Side-chain swaps in a minibinder against phosphocarrier protein HPr

The target was phosphocarrier protein HPr, with the sequence: MKIRLNDSTDATEIVSIANRFKNCDIDAQFGRYVIDLKSILGVLSFGLPKDIDINIMGPEIDIEIFNKAIKKWRV

The starting minibinder was: SIRQEIEFLFRAAATLHALVEAETREEREEPISQLRDALVEARGVEDASLRRQVGDMGVSALRRVLREDPGDPDAAELLEAMLRYRAEQ

None of these binders was made or assayed, so every structure and outcome here is a prediction.

In the first round, swapping the binder's Leu9 to Trp, Ala12 to Trp and Arg67 to Ser was computed to be highly unfavorable. Leu9, on helix 1, had rested against target Ile40, Leu41 and Leu44, while Ala12 and Arg67 only grazed HPr. The variant could not be placed reliably. The indole rings may have been too bulky, though no swap could be blamed individually.

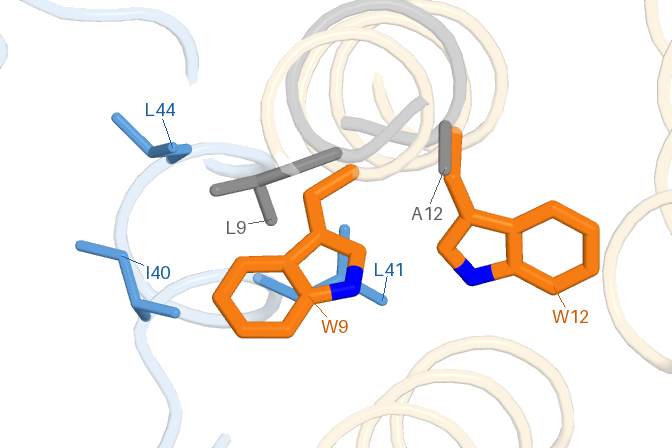
Binder Leu9 to Trp and Ala12 to Trp, overlaid on the parent pose near target Ile40, Leu41 and Leu44, with old side chains gray, new ones orange and target residues blue. Each close-up shows one of several predicted models, with close polar atoms joined by dashes; a bond that most other predictions lack is treated as absent in the text.

Met57 to Asp, on binder helix 3, was predicted to destabilize the complex severely. The methionine had covered target Ile35, Leu41 and Gly42, and with aspartate no dependable binding mode emerged. In this background, trading nonpolar packing for a charge probably cost more than it returned.

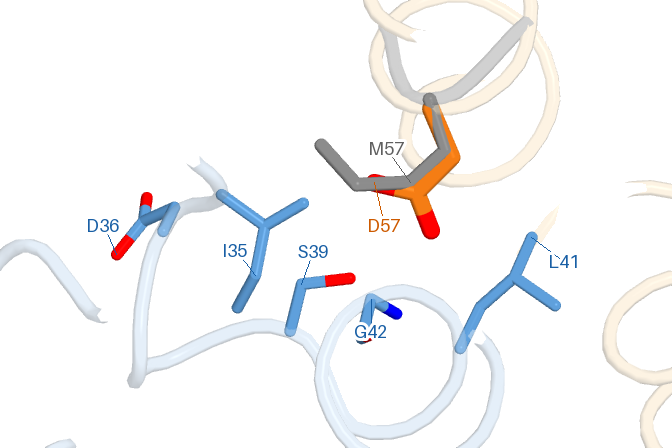
Binder Met57 to Asp on the parent pose, near target Ile35, Ser39, Leu41 and Gly42.

With Leu9 to Pro, Phe10 to Leu and Met57 to Gly, the binder was far less likely to bind, by the model, and its position was uncertain. All had been packing residues, with Phe10 lying against target Ser8 and Leu44. Proline and glycine also tend to weaken helices, so the fold may have suffered along with the interface.

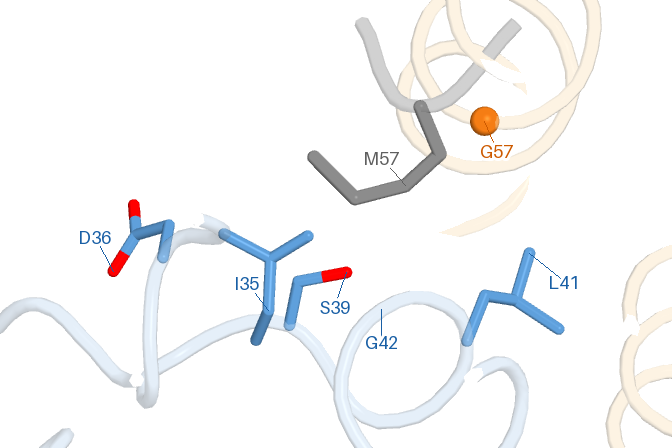
Binder Met57 to Gly, with target Ile35, Ser39, Leu41 and Gly42.

Round four combined Ala13 to Ile, Val54 to Ala and Arg64 to Phe in the binder, and was computed to be strongly unfavorable. Ala13 had sat against target Leu44, Val54 had brushed target Leu41, and Arg64 had leaned on target Tyr33. A branched side chain might not fit where alanine did, but there was no trustworthy structure in which to check.

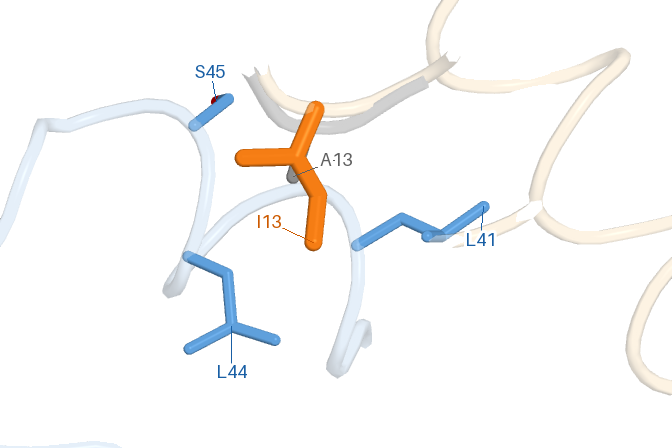
Binder Ala13 to Ile, with target Leu41, Leu44 and Ser45.

Changing the binder's His17 to Thr was predicted to destabilize the complex greatly. From helix 1, the histidine had lain along target Ser45, Phe46 and Gly47 and hydrogen-bonded to the Phe46 backbone. The variant found no convincing placement, and threonine was plausibly too short to reach that stretch.

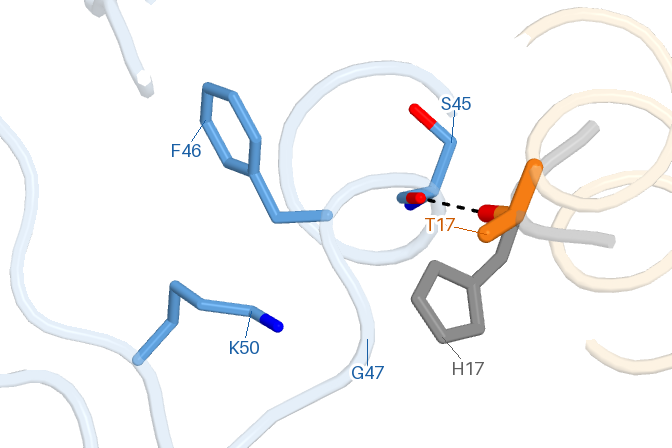
Binder His17 to Thr, with target Ser45, Phe46 and Gly47.

At the same position, His17 to Met made the design much less likely to bind, by the model, again without a reliable pose. Methionine has length but lacks the flat ring and its hydrogen-bonding nitrogens. Taken with the threonine result, this suggested that the site depended on histidine's combination of shape and polarity.

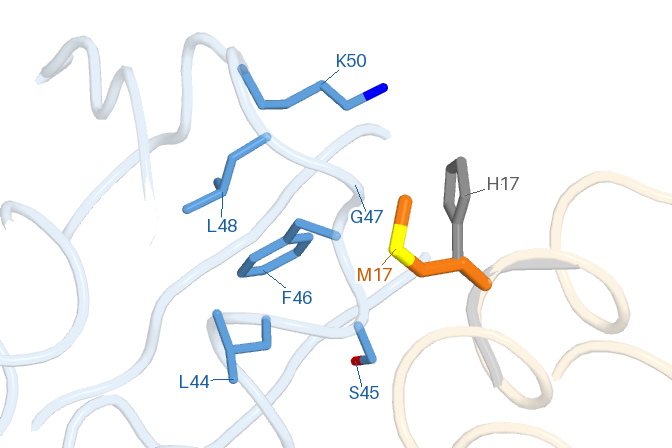
Binder His17 to Met on the parent pose, near target Ser45, Phe46 and Gly47.

Next came Leu9 to Tyr, Leu16 to Tyr and Met57 to Phe, a set of binder swaps computed to be very unfavorable. Leu16 had contacted target Leu41 and Ser45, and all the replaced side chains had converged on that same leucine. Rigid aromatic rings may have crowded it, although the modelled complex was too uncertain to say.

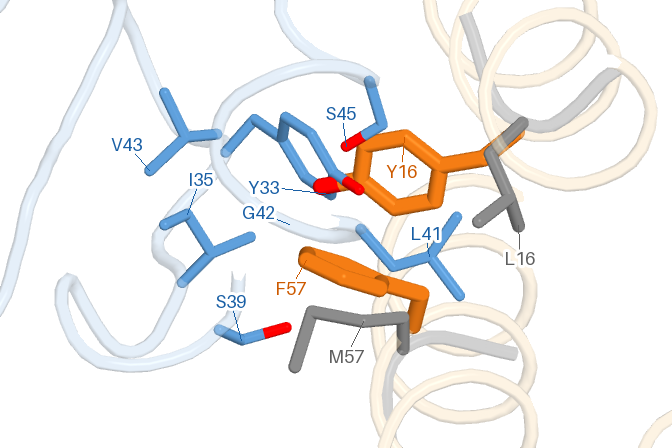
Binder Met57 to Phe and Leu16 to Tyr on the parent pose, near target Tyr33, Ile35, Leu41 and Ser45.

In round eight, the binder swaps Ala13 to Asp, His17 to Val and Val20 to Ile were predicted to be heavily destabilizing. No credible arrangement remained. Losing the histidine's backbone bond could have sufficed, and a carboxylate beside target Leu44 would probably have been costly too. The effect of enlarging Val20, which had touched target Tyr33, could not be separated out.

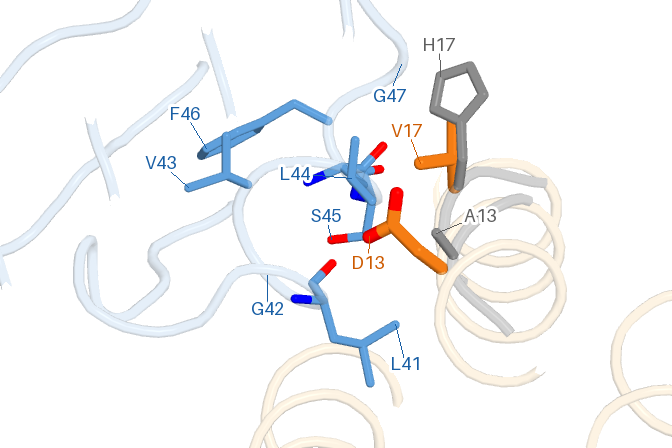
Binder His17 to Val and Ala13 to Asp on the parent pose, near target Leu44, Ser45 and Phe46.

The single binder swap Leu9 to Thr was computed to be unfavorable, though less drastically than the earlier variants. Threonine only skimmed target Ile40, Leu41 and Leu44, where leucine had packed, and binder Ser60 lost its hydrogen bond to the target's Val34 backbone. This hydrophobic patch appeared to need a longer nonpolar side chain.

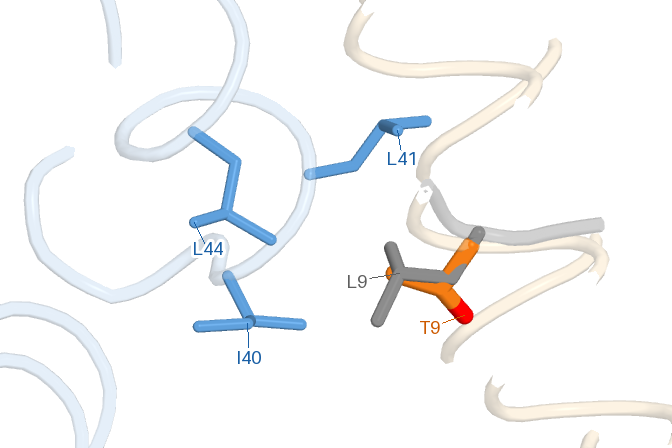
Binder Leu9 to Thr, with target Ile40, Leu41 and Leu44.

Gln53 to Lys, on helix 3, left the binder far less likely to bind, by the model. The glutamine had hydrogen-bonded to target Ser39 and the backbone of Ile40 and Leu41. An amide both donates and accepts hydrogen bonds, whereas lysine only donates and carries a charge, which may explain why the variant had no well-defined pose.

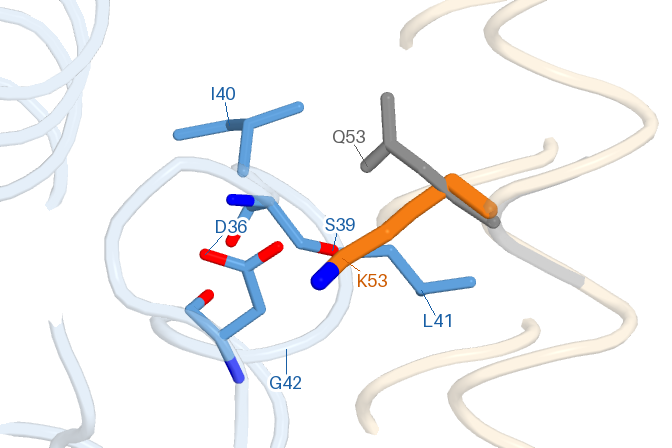
Binder Gln53 to Lys on the parent pose, near target Ser39, Ile40 and Leu41.

Together, the binder swaps Leu9 to Met, Leu16 to Asp and Ser60 to Pro were predicted to destabilize the complex sharply. The new contacts could not be read with confidence. Aspartate would have put a charge against target Leu41, and proline could have distorted helix 3 while removing serine's bond to the target's Val34 backbone. The starting design was still the parent sequence.

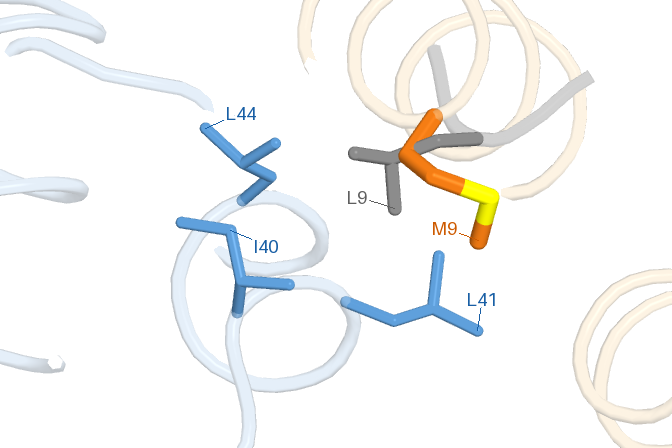
Binder Leu9 to Met, with target Ile40, Leu41 and Leu44.

In round twelve, swapping the binder's Ser60 to Gln was computed to be highly favorable. Both residues hydrogen-bonded to the backbone of target Val34, so the contacts did not explain the size of the gain. Perhaps the longer side chain made that bond with better geometry. Gln60 was carried into the parent sequence.

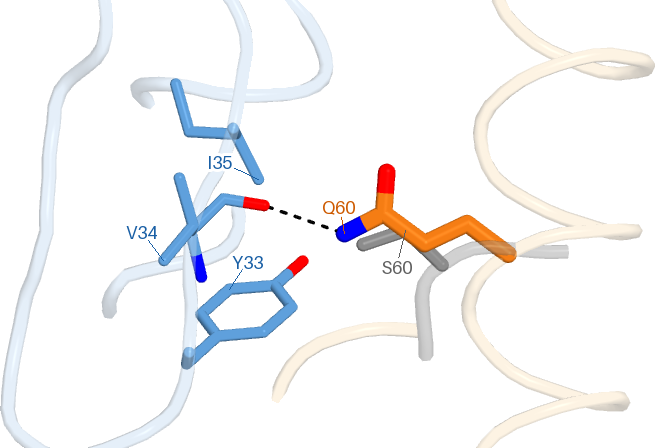
Binder Ser60 to Gln, with target Tyr33, Val34 and Ile35.

On that background, Met57 to Asp, Arg64 to Val and Arg67 to Glu, all on binder helix 3, were predicted to stabilize the complex further. Asp57 exchanged methionine's packing for hydrogen bonds to target Ser39 and the Gly42 backbone. Val64 settled against target Arg32 and Tyr33, which Arg64 had only brushed in the parent, and Glu67 just reached Arg32, where Arg67 had made no lasting contact. Binder Val54 and Ala61 gained packing on target Leu41 and Tyr33, respectively. In return, binder His17 gave up a bond to the target's Ser45 backbone, and binder Gln53 lost those to target Ser39 and the Ile40 backbone.

All three swaps joined the parent sequence, and none could take the credit alone. Asp57 had been computed to be very unfavorable by itself in round two, so its effect evidently depended on the surrounding sequence. Gln60, or the removal of positive charge near target Arg32, may have let helix 3 sit where the aspartate could find partners.

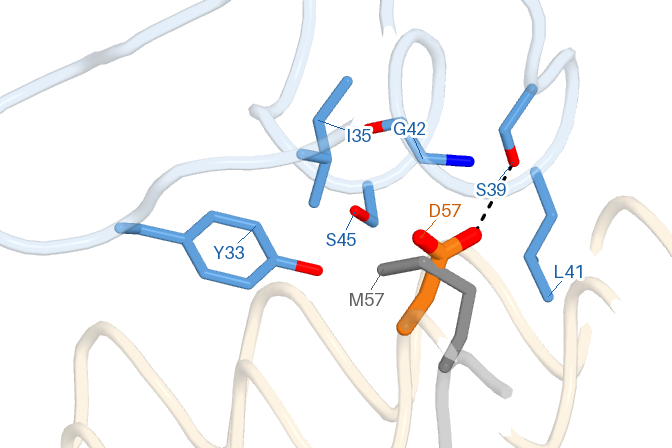
Binder Met57 to Asp, with target Ile35, Ser39, Leu41 and Gly42.

With Gln53 to Phe, the binder became much less likely to bind than its new parent, by the model. The ring still touched target Leu41 but lost glutamine's bond to that residue's backbone and its contact with target Ser39. Binder Asp57 also lost its bond to target Gly42, and the packing by binder Val54 and Ala61 disappeared. New contacts from binder Ala12 and Asp57 to target Leu41, and a restored bond from His17 to target Ser45, apparently did not compensate.

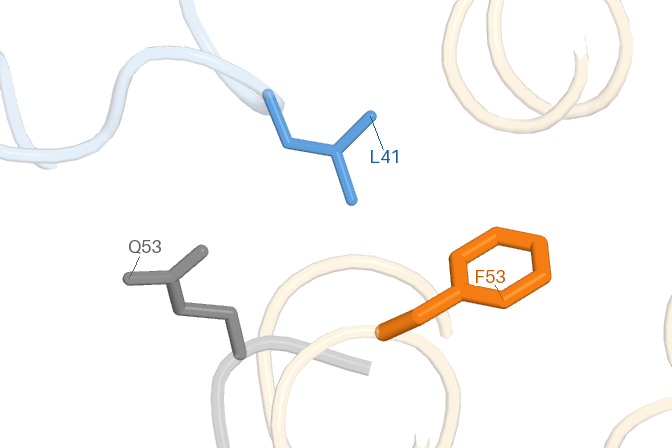
Binder Gln53 to Phe beside target Leu41, with the parent binder overlaid on the variant's pose.

Round fifteen brought Leu9 to Lys, Ala13 to Leu and Val20 to Phe on binder helix 1, and was computed to be strongly unfavorable. No reliable complex was obtained. Lysine would have set a charge on the target's Ile40, Leu41 and Leu44 patch, while the larger residues at 13 and 20 may have crowded target Leu44, Ser45 and Tyr33.

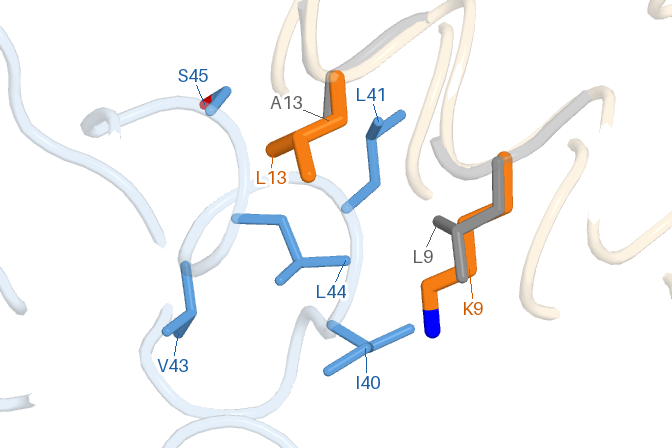
Binder Ala13 to Leu and Leu9 to Lys on the parent pose, near target Ile40, Leu41, Leu44 and Ser45.

Leu9 to Met, on its own, left the binder about as likely to bind, by the model. Methionine kept the packing on target Ile40 and Leu44, though not Leu41, so a flexible nonpolar chain of similar size seemed adequate. This hinted that the other swaps had caused the trouble in round eleven, although the background differed. The parent sequence kept Leu9.

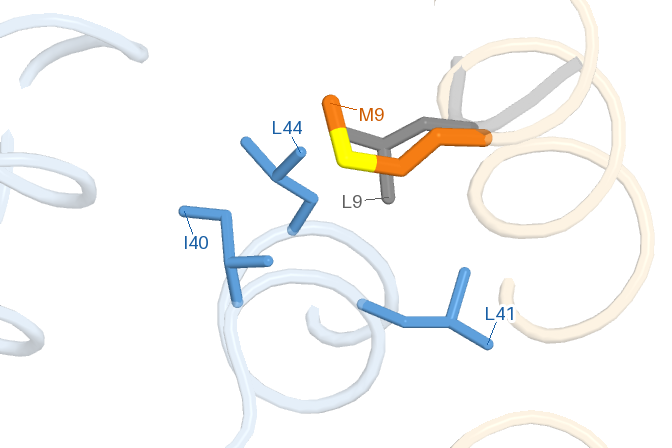
Binder Leu9 to Met, beside target Ile40, Leu41 and Leu44.

The binder swaps Ala18 to Arg, Asp57 to Asn and Val64 to His were predicted to leave the stability of the complex essentially unchanged. Position 18 made no persistent contact either way. Asn57 kept the bond to target Ser39 and packed against Leu41 but lost the Gly42 bond, and His64 met target Arg32 and Tyr33 as valine had. Binder Gln53 regained its bonds to target Ser39 and Ile40, while binder Val54 and Ala61 lost their packing. The gains and losses seemed to cancel, and these swaps were not kept.

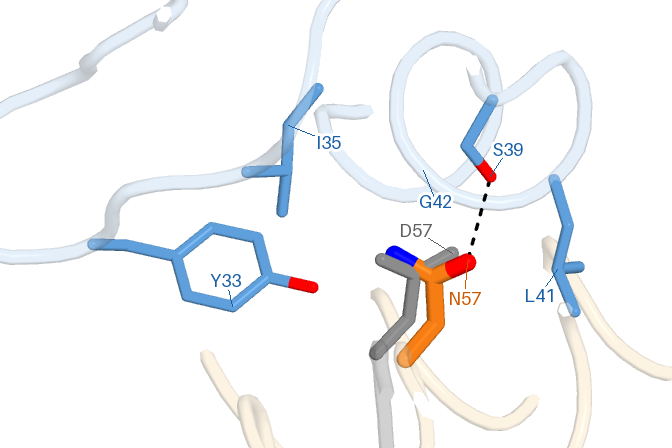
Binder Asp57 to Asn, with target Ile35, Ser39, Leu41 and Gly42.

The best design overall carried Met57 to Asp, Ser60 to Gln, Arg64 to Val and Arg67 to Glu. It had a confidently predicted interface and was far more likely to bind than the start, by the model.

Its sequence was: SIRQEIEFLFRAAATLHALVEAETREEREEPISQLRDALVEARGVEDASLRRQVGDDGVQALRVVLEEDPGDPDAAELLEAMLRYRAEQ

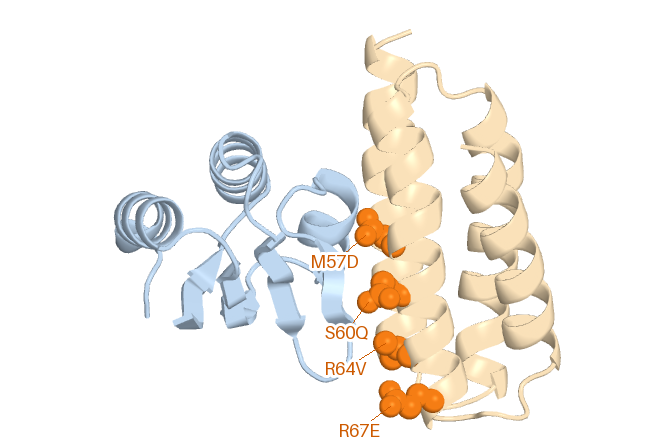
The whole final complex, with HPr pale blue, the binder pale orange and the side chains that differ from the start as orange spheres.

On binder helix 1, the predictions favored a medium-sized nonpolar residue at position 9, leucine or methionine, against the target patch around Ile40 and Leu44. They also favored histidine at 17, bonded to the target's Phe46 backbone. Binder Phe10, Ala13, Leu16 and Val20 completed that face, though they were only changed in combinations and their individual requirements remained less certain.

On helix 3, the predictions favored side chains that hydrogen-bond to the target's backbone: glutamine at 53 for Leu41 and glutamine at 60 for Val34. Aspartate or asparagine at 57 could engage target Ser39 in designs that also had Gln60, Glu67, and valine or histidine at 64 against target Arg32 and Tyr33. The predictions argued against threonine at 9, threonine or methionine at 17, lysine or phenylalanine at 53, and Asp57 without its accompanying swaps. With less certainty about individual causes, they also disfavored bulky rings or charges on the nonpolar face of helix 1, and proline or glycine within the binding helices.